Substitutions in a nanobody modelled against a RidA family protein

The nanobody covered a patch of a RidA family protein from Pseudomonadota where a helix, strands and neighboring loops came together. This surface mixed hydrophobic side chains with polar and charged ones. All structures and binding outcomes here were computed, not measured.

Target sequence: MHIERFEVVKRRAEMALHGNTVYIGGQVADDPSGDIQDQTRQILENIDRLLQSVGSDRGQVLSVRILLAHREDYAGLNQVWDQWFPEGRAPTRACSLAELIDPRWRVEMIVVAARPQ

Starting nanobody: QVQLQESGGGLVQAGGSLRLSCAASGTISSRSIMGWYRQAPGKQREWVAGISSSGSTLYADFVKGRFTISRDNAKNTVFLQMNSLKPEDTAVYYCNRYDFGGRRTSYPWGKGTQVTVSS

The predicted pose of the binder on its target:
């Protein structure tokens, strides 16, 4: 089965496809100056746009690993998260505390999704 | 500031062909995925085809083998060659892009180009 890589640079590809499965590189807010709700919204919107560019959508997200910088941000993350996915189509999820590479990042998401055949 | 303008639609009989064009005003990052989407009346917009900056192509199953996407990076233009058209292909066709470089935003949707396939 063919692997398609998008926007490959020396260190990484921004996205990879293998069959009907989409792997998106770690997503952080483009503008990390805001609160957890703002950063979460930016990330989810960008994931949505990435998925749409290859024929997927938020209802086809399979799995999200969430790296959260501060425990107190968990409630704010969920305020945005709980409204994002269509009813009955929430992905599998893991949320863990992590020290992120840029201290301004409150959250990072690692996404695997499907594409329709 | 940057706008995408679709053209090339029209009325065609089943089995016919059309070639759509999507031109961008302004500078477009070479690090983009360009795509075609369509929306039939009363339906949601659906993805049709995409093409990476390196020229790799992806197609929705319902158009595979009938449509061909291509791009001319020098002219910031993407094309959709539509062959063996069916009445089910009747829709407004839009192009859009995802830009990996700089600000990671898609551009606003244009007005689209109407494709009507009569039986």
């Amino acid at each position: 089965m063919h692997i398609e890589r998008f926007e490959v640079v020396k260190r990484r590809a921004e996205m990879a496809l293998h069959g009907n499965t989409v792997y998106i590189g770690g997503q952080v807010a483009d503008d990390p100056s805001g609160d957890i709700q703002d950063q979460t919204r930016q990330i989810l919107e960008n994931i949505d746009r990435l998925l749409q560019s290859v024929g997927s959508d938020r209802g086809q997200v399979l799995s999200v690993r969430i790296l959260l910088a501060h425990r107190e941000d968990y409630a704010g993350l969920n305020q945005v998260w709980d409204q994002w996915f269509p009813e009955g189509r929430a992905p599998t999820r893991a949320c863990s505390l992590a020290e992120l590479i840029d201290p301004r990042w409150r959250v990072e998401m690692i996404v695997v999704a499907a594409r329709p055949q | 500031q940057v706008q995408l303008q679709e053209s090339g639609g029209g009325l065609v009989q089943a089995g016919g062909s059309l070639r759509l064009s999507c031109a961008a005003s302004g500078t477009i990052s070479s690090r983009s995925i360009m795509g075609w989407y369509r929306q039939a009346p009363g339906k949601q917009r659906e993805w049709v085809a995409g093409i990476s900056s390196s020229g790799s192509t992806l197609y929705a199953d319902f158009v595979k083998g009938r449509f061909t996407i291509s791009r001319d990076n020098a002219k910031n233009t993407v094309f959709l060659q539509m062959n063996s058209l069916k009445p089910e292909d009747t829709a407004v066709y839009y192009c859009n892009r995802y830009d990996f470089g700089g600000r990671r935003t898609s551009y606003p949707w244009g007005k689209g180009t109407q494709v009507t396939v009569s039986s």

Numbering runs sequentially along each chain rather than by an antibody scheme. Substitutions were always in the binder, within its three binding loops, CDR1 to CDR3. Each mutant was built on and compared with the working design, the best so far, initially the starting nanobody.

With p.Ser56Thr and p.Arg103Pro in place, the binder was predicted to outbind the working design. In CDR2, Thr56 still packed against target Glu4 but lacked serine's hydrogen bond to it. In CDR3, Arg103 had made no steady contact, and Pro103 only grazed target Asp30. Binder Trp47 gained packing on target Ser53, while binder Tyr37 lost its hydrogen bond to the backbone of target Gln52. Proline may have stiffened the loop, though neither substitution was tested alone. Both were carried forward.

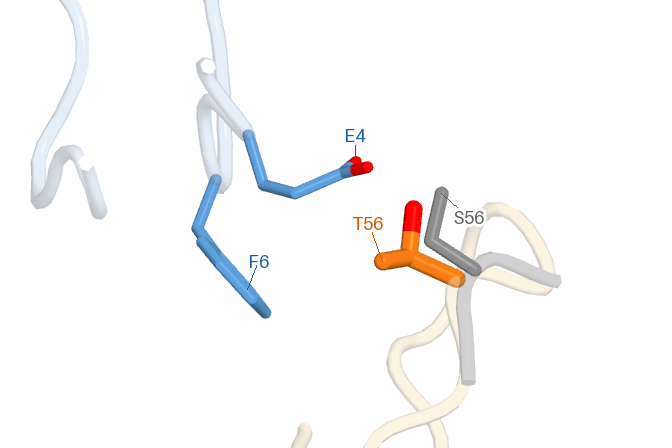
Here p.Ser56Thr is shown near target Glu4 and Phe6, with the old side chain gray, the new one orange and target residues blue. Only one of the repeated predictions is pictured each time, with dashes for its possible hydrogen bonds; the text counts only contacts that most of the models share.

The p.Phe100His, p.Pro103Asn mutant was a far weaker binder in the prediction. It had no reliable placement on the target. In CDR3, Phe100 had lain against target Phe6, Glu7, Glu14, Met15 and Leu50. The smaller, more polar histidine probably suited that partly hydrophobic surface poorly, while asparagine removed proline's backbone restraint.

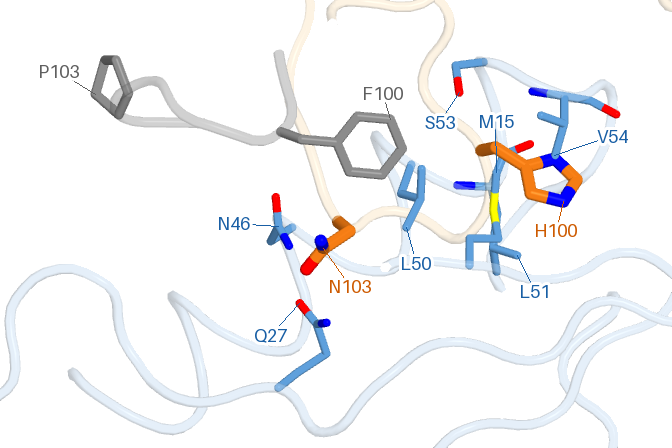
Overlaid on the earlier pose, the p.Phe100His, p.Pro103Asn mutant appears with target Met15, Leu50 and Val54.

With p.Leu58Ile and p.Gly102Ala, predicted binding weakened. Ile58 in CDR2 packed on target Phe6, Leu17 and Val54 just as leucine had, and Ala102 in CDR3 brushed target Asp30 as glycine had. Binder Tyr37 even regained its bond to the target Gln52 backbone. The contacts did not explain the decline.

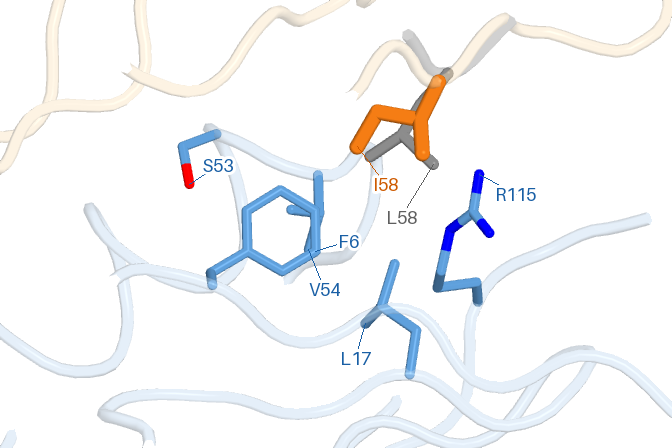
The p.Leu58Ile site is drawn with target Phe6, Leu17 and Val54.

Taking on p.Thr56Ser and p.Pro103Tyr was expected to impair the binder's engagement severely. Thr56's packing on target Glu4 and Pro103's light touch on target Asp30 gave way to an uncertain model. Since the starting design had accommodated Ser56, the likelier cause was exchanging compact, rigid proline for bulky tyrosine.

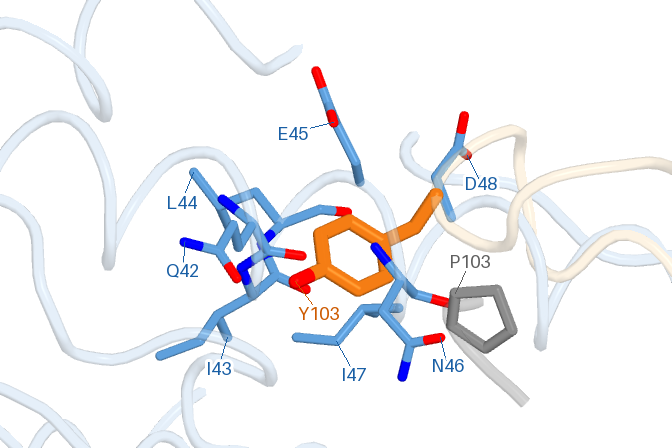
Superimposed on the earlier pose, p.Pro103Tyr is shown near target Ile43, Asn46 and Ile47.

Carrying p.Arg31Ser and p.Ser52Thr, the binder appeared in the model to fall far short of the working design. No dependable complex emerged. Arg31 in CDR1 had formed a salt bridge with target Glu14, which short, neutral serine could not replace. Ser52 in CDR2 had packed against target Phe6, where threonine's extra methyl group may have been crowded.

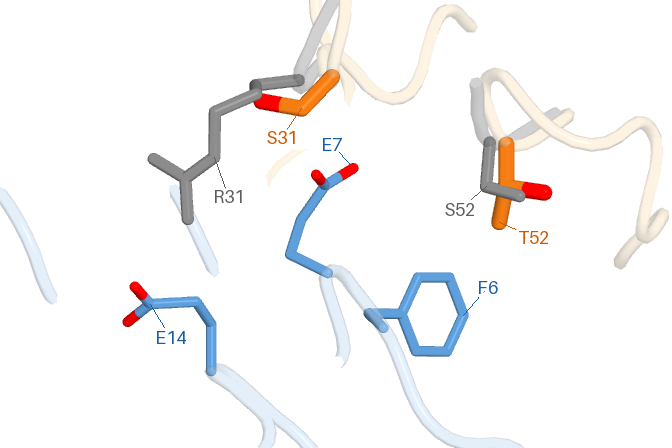
On the earlier pose, p.Arg31Ser and p.Ser52Thr are drawn with target Phe6, Glu7 and Glu14.

The p.Ser52Arg, p.Thr105Lys mutant was computed to be a much weaker binder. Its position on the target was unresolved. A long arginine may not have fitted where serine met target Phe6. In CDR3, Thr105 had skimmed target Arg49, so lysine there risked bringing like charges together.

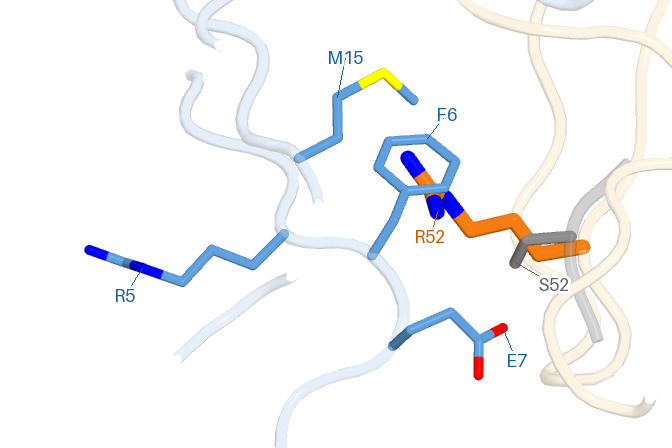
The p.Ser52Arg substitution is laid onto the earlier pose beside target Arg5, Phe6 and Glu7.

With p.Thr57Ala and p.Ser106Gln, predicted binding improved. Position 57 in CDR2 made no steady contact either way. In CDR3, Ser106 had hardly reached target Arg49, whereas Gln106 packed against it, and binder Arg104 gained a hydrogen bond to target Asn46. Glutamine's greater reach, without added charge, offered a plausible explanation, although alanine could have helped indirectly. Both joined the working design.

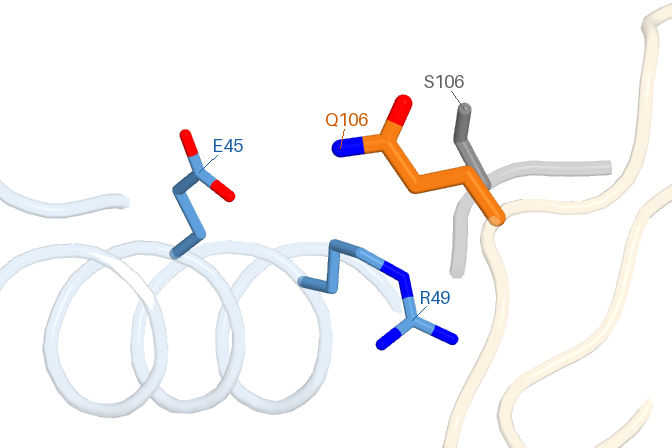
The p.Ser106Gln site is shown with target Glu45 and Arg49.

Adopting p.Tyr98Phe and p.Gln106Asp was predicted to impair engagement. In CDR3, Phe98 kept tyrosine's packing on target Asn46, Arg49 and Leu50 but, lacking the hydroxyl, lost the hydrogen bond to Asn46. Asp106 packed on target Arg49 without forming a salt bridge, despite their opposite charges. Binder Arg104 lost its hold on target Asn46 and its backbone hydrogen bond to target Asp30. These polar losses probably outweighed a new bond from binder Arg31 to the target Glu7 backbone.

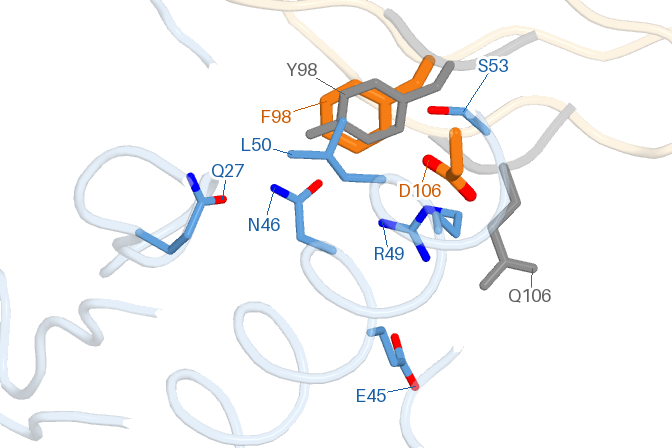
The p.Tyr98Phe and p.Gln106Asp sites appear with target Asn46, Arg49 and Leu50.

With p.Ser32His and p.Tyr98Gln in place, the binder was predicted to underperform the working design by a wide margin. His32 in CDR1, like serine, only brushed target Glu7. Gln98 kept contact with target Arg49 but not Asn46 or Leu50. Binder Arg104 lost its hydrogen bond to target Gln27, and binder Gln106 left target Arg49, although binder Phe100 picked up target Met15. A flexible amide apparently could not replace tyrosine's broad ring against the helix.

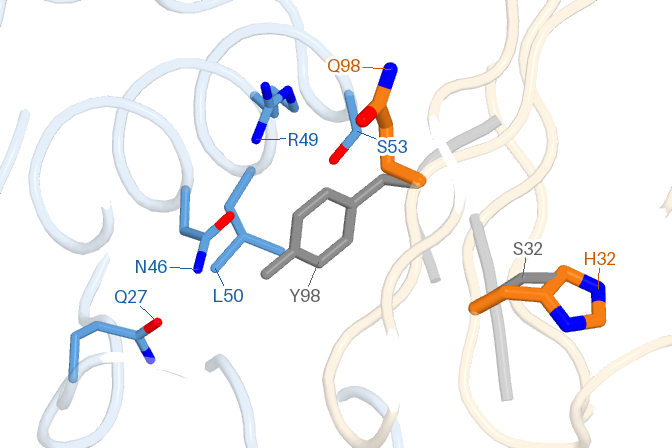
The p.Tyr98Gln, p.Ser32His mutant is shown with target Asn46, Arg49 and Leu50.

The p.Tyr98Asp, p.Arg104Tyr mutant was modelled as a far weaker binder. It yielded no trustworthy arrangement. Aspartate lacked the ring that had covered the target helix. Arg104 in CDR3 had hydrogen-bonded to target Gln27 and Asn46 and formed a salt bridge with Asp30, a charge pairing that tyrosine could not supply. Either loss might have sufficed.

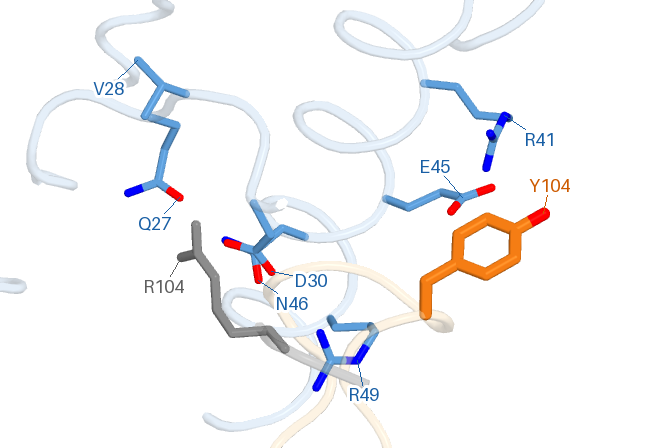
Placed on the earlier pose, p.Arg104Tyr is drawn with target Gln27, Asp30 and Asn46.

With p.Ile33Phe and p.Thr105Leu, computed binding weakened sharply. The binder could not be placed with confidence. Ile33 in CDR1 had packed against target Phe6 and Ser53, and an aromatic ring may have been too large there. Thr105 had only grazed target Arg49, but a contribution from leucine could not be excluded.

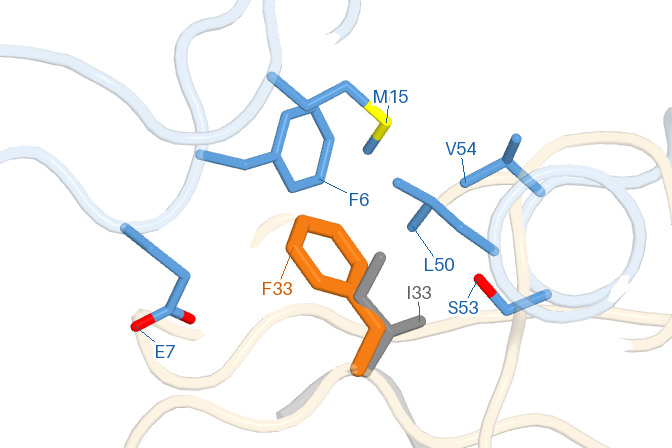
The p.Ile33Phe substitution is overlaid on the earlier pose near target Phe6 and Ser53.

Taking on p.Phe100Lys and p.Arg104Gly was expected to impair engagement greatly. The modelled interface became unreliable. Phe100 had packed on target Glu7, Glu14 and Leu50; lysine offered charge for the glutamates but no flat hydrophobic face. Glycine removed the side chain that had paired with target Asp30, so CDR3 probably lost support at both positions.

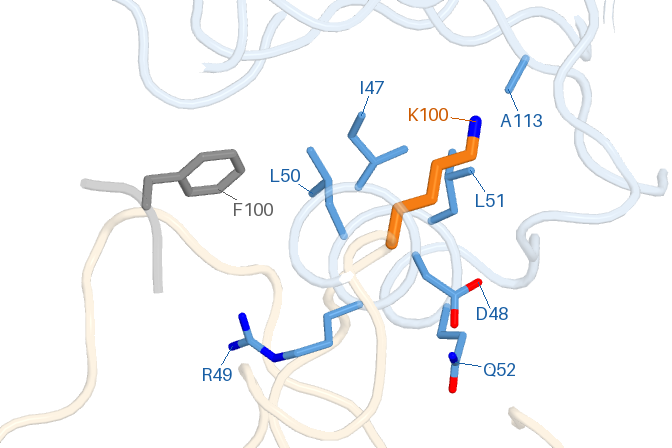
On the earlier pose, p.Phe100Lys appears near target Arg49, Leu50 and Leu51.

Bearing p.Arg31Asn and p.Ile33Thr, the binder was predicted to trail the working design badly. No settled binding mode was found. Neutral asparagine could not reproduce Arg31's salt bridges with target Glu7 and Glu14. Threonine kept isoleucine's branching but was smaller and polar, probably a poorer partner for target Phe6.

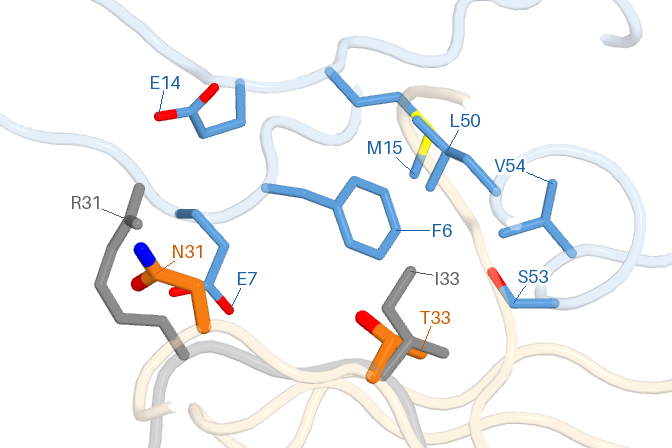
Superimposed on the earlier pose, p.Arg31Asn and p.Ile33Thr are shown with target Phe6, Glu7 and Glu14.

The p.Leu58Lys, p.Tyr98Leu mutant was a much weaker binder by prediction. Its docking was uncertain. Lysine put a charge where Leu58 had met hydrophobic target Phe6, Leu17 and Val54, and burying an unpaired charge is generally costly. Leu98 offered the helix neither a ring nor a hydrogen bond to target Asn46.

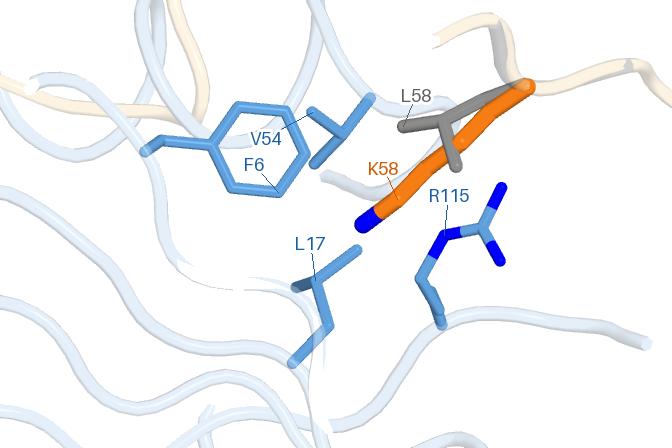
The p.Leu58Lys substitution is set on the earlier pose among target Phe6, Leu17, Val54 and Arg115.

With p.Arg31Ile and p.Pro103Arg, predicted binding fell steeply. No credible complex formed in the model. Arginine replaced the proline that had skimmed target Asp30, but the starting design had accommodated Arg103. Suspicion therefore fell mainly on Ile31, a hydrophobic residue in place of the positive partner of target Glu7 and Glu14.

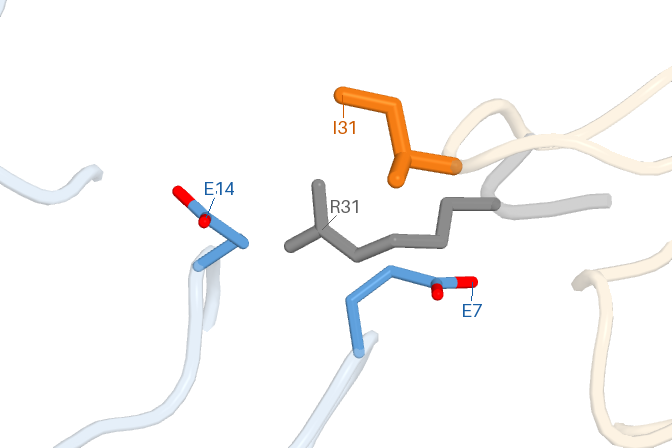
Laid onto the earlier pose, p.Arg31Ile is drawn with target Glu7 and Glu14.

Adopting p.Ile33Leu and p.Phe100His was predicted to impair engagement markedly. The binder's placement was doubtful. Leucine preserved hydrophobicity beside target Phe6 and Ser53 but changed the shape, while histidine again replaced the ring on target Leu50. Because His100 had featured in another large decline, this mutant said little about Leu33 alone.

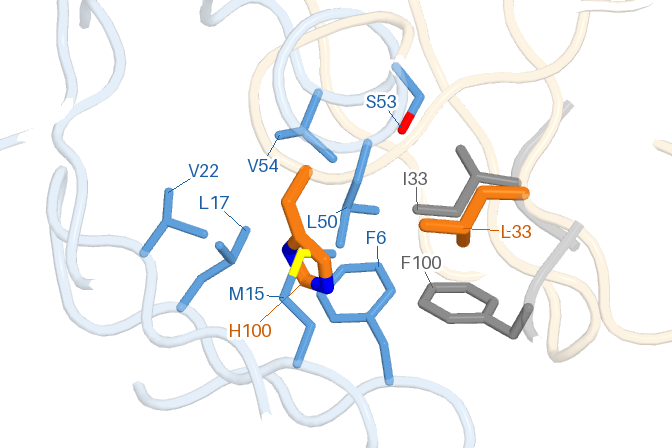
The p.Phe100His and p.Ile33Leu substitutions are overlaid on the earlier pose with target Phe6, Met15 and Leu50.

With p.Gly101Ser and p.Gly102Pro in place, the binder was expected to outbind the working design. In CDR3, Ser101 made no steady contact, like the glycine before it, but Pro102 packed on target Asp30, which glycine had only brushed. Binder Tyr98 gained packing on target Ser53, while binder Arg104 lost its hydrogen bond to target Asn46. Replacing flexible glycines may have held the loop nearer its bound shape, though the substitutions' shares could not be separated. Both were kept.

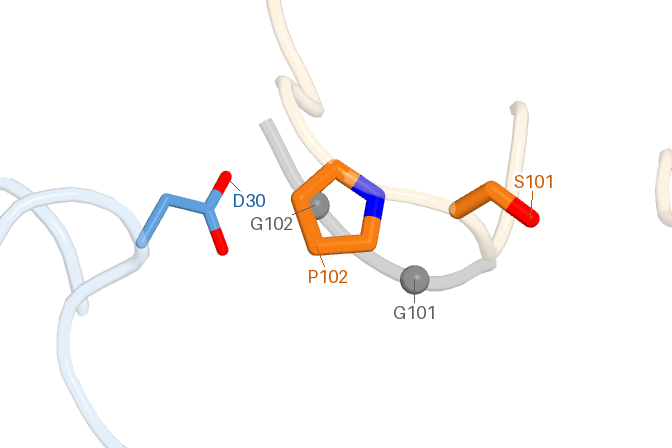
The p.Gly102Pro and p.Gly101Ser sites are shown with target Asp30.

The p.Ile33Phe, p.Pro102Val mutant was computed to be a far weaker binder. It had no well-defined position on the target. Phenylalanine again risked crowding target Phe6 and Ser53, and valine removed the proline ring that had rested on target Asp30. A second steep decline with Phe33 strengthened the case against it without isolating it.

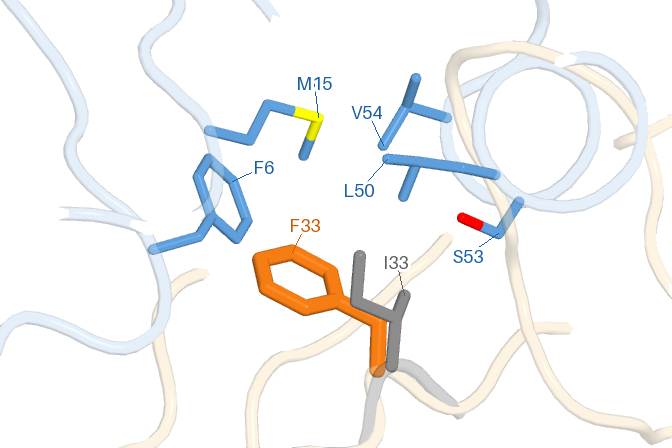
On the earlier pose, p.Ile33Phe is shown with target Phe6, Leu50 and Ser53.

The best design overall carried p.Ser56Thr, p.Thr57Ala, p.Gly101Ser, p.Gly102Pro, p.Arg103Pro and p.Ser106Gln. It was predicted to bind far better than the starting nanobody, with a confidently modelled interface.

Final nanobody: QVQLQESGGGLVQAGGSLRLSCAASGTISSRSIMGWYRQAPGKQREWVAGISSSGTALYADFVKGRFTISRDNAKNTVFLQMNSLKPEDTAVYYCNRYDFSPPRTQYPWGKGTQVTVSS

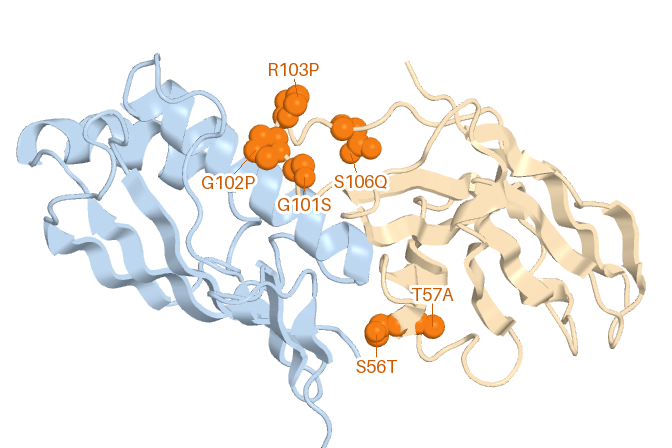
The whole final complex is shown with the target pale blue, the binder pale orange and side chains that differ from the start as orange spheres.

Because substitutions came in pairs, the preferences at single positions remained inferences. The predictions favored positive charge at binder Arg31, facing target Glu7 and Glu14, and at binder Arg104, facing target Asp30. Between these lay a hydrophobic center, where binder Ile33 and Leu58 met target Phe6 and binder Phe100 met target Leu50, with little Ser52 of the binder also tucked against Phe6. Along the target helix, binder Tyr98 supplied both a ring and a hydrogen bond to Asn46. The framework's Trp47, never varied, covered target Ser53 to Gly55.

Predicted gains came around the edges, with prolines at binder positions 102 and 103 and a long, neutral side chain at 106 reaching target Arg49. The predictions argued against removing the arginine at 31 or 104, replacing the aromatic residue at 98 or 100, adding bulk at 33 or 52, or putting a charge at 58.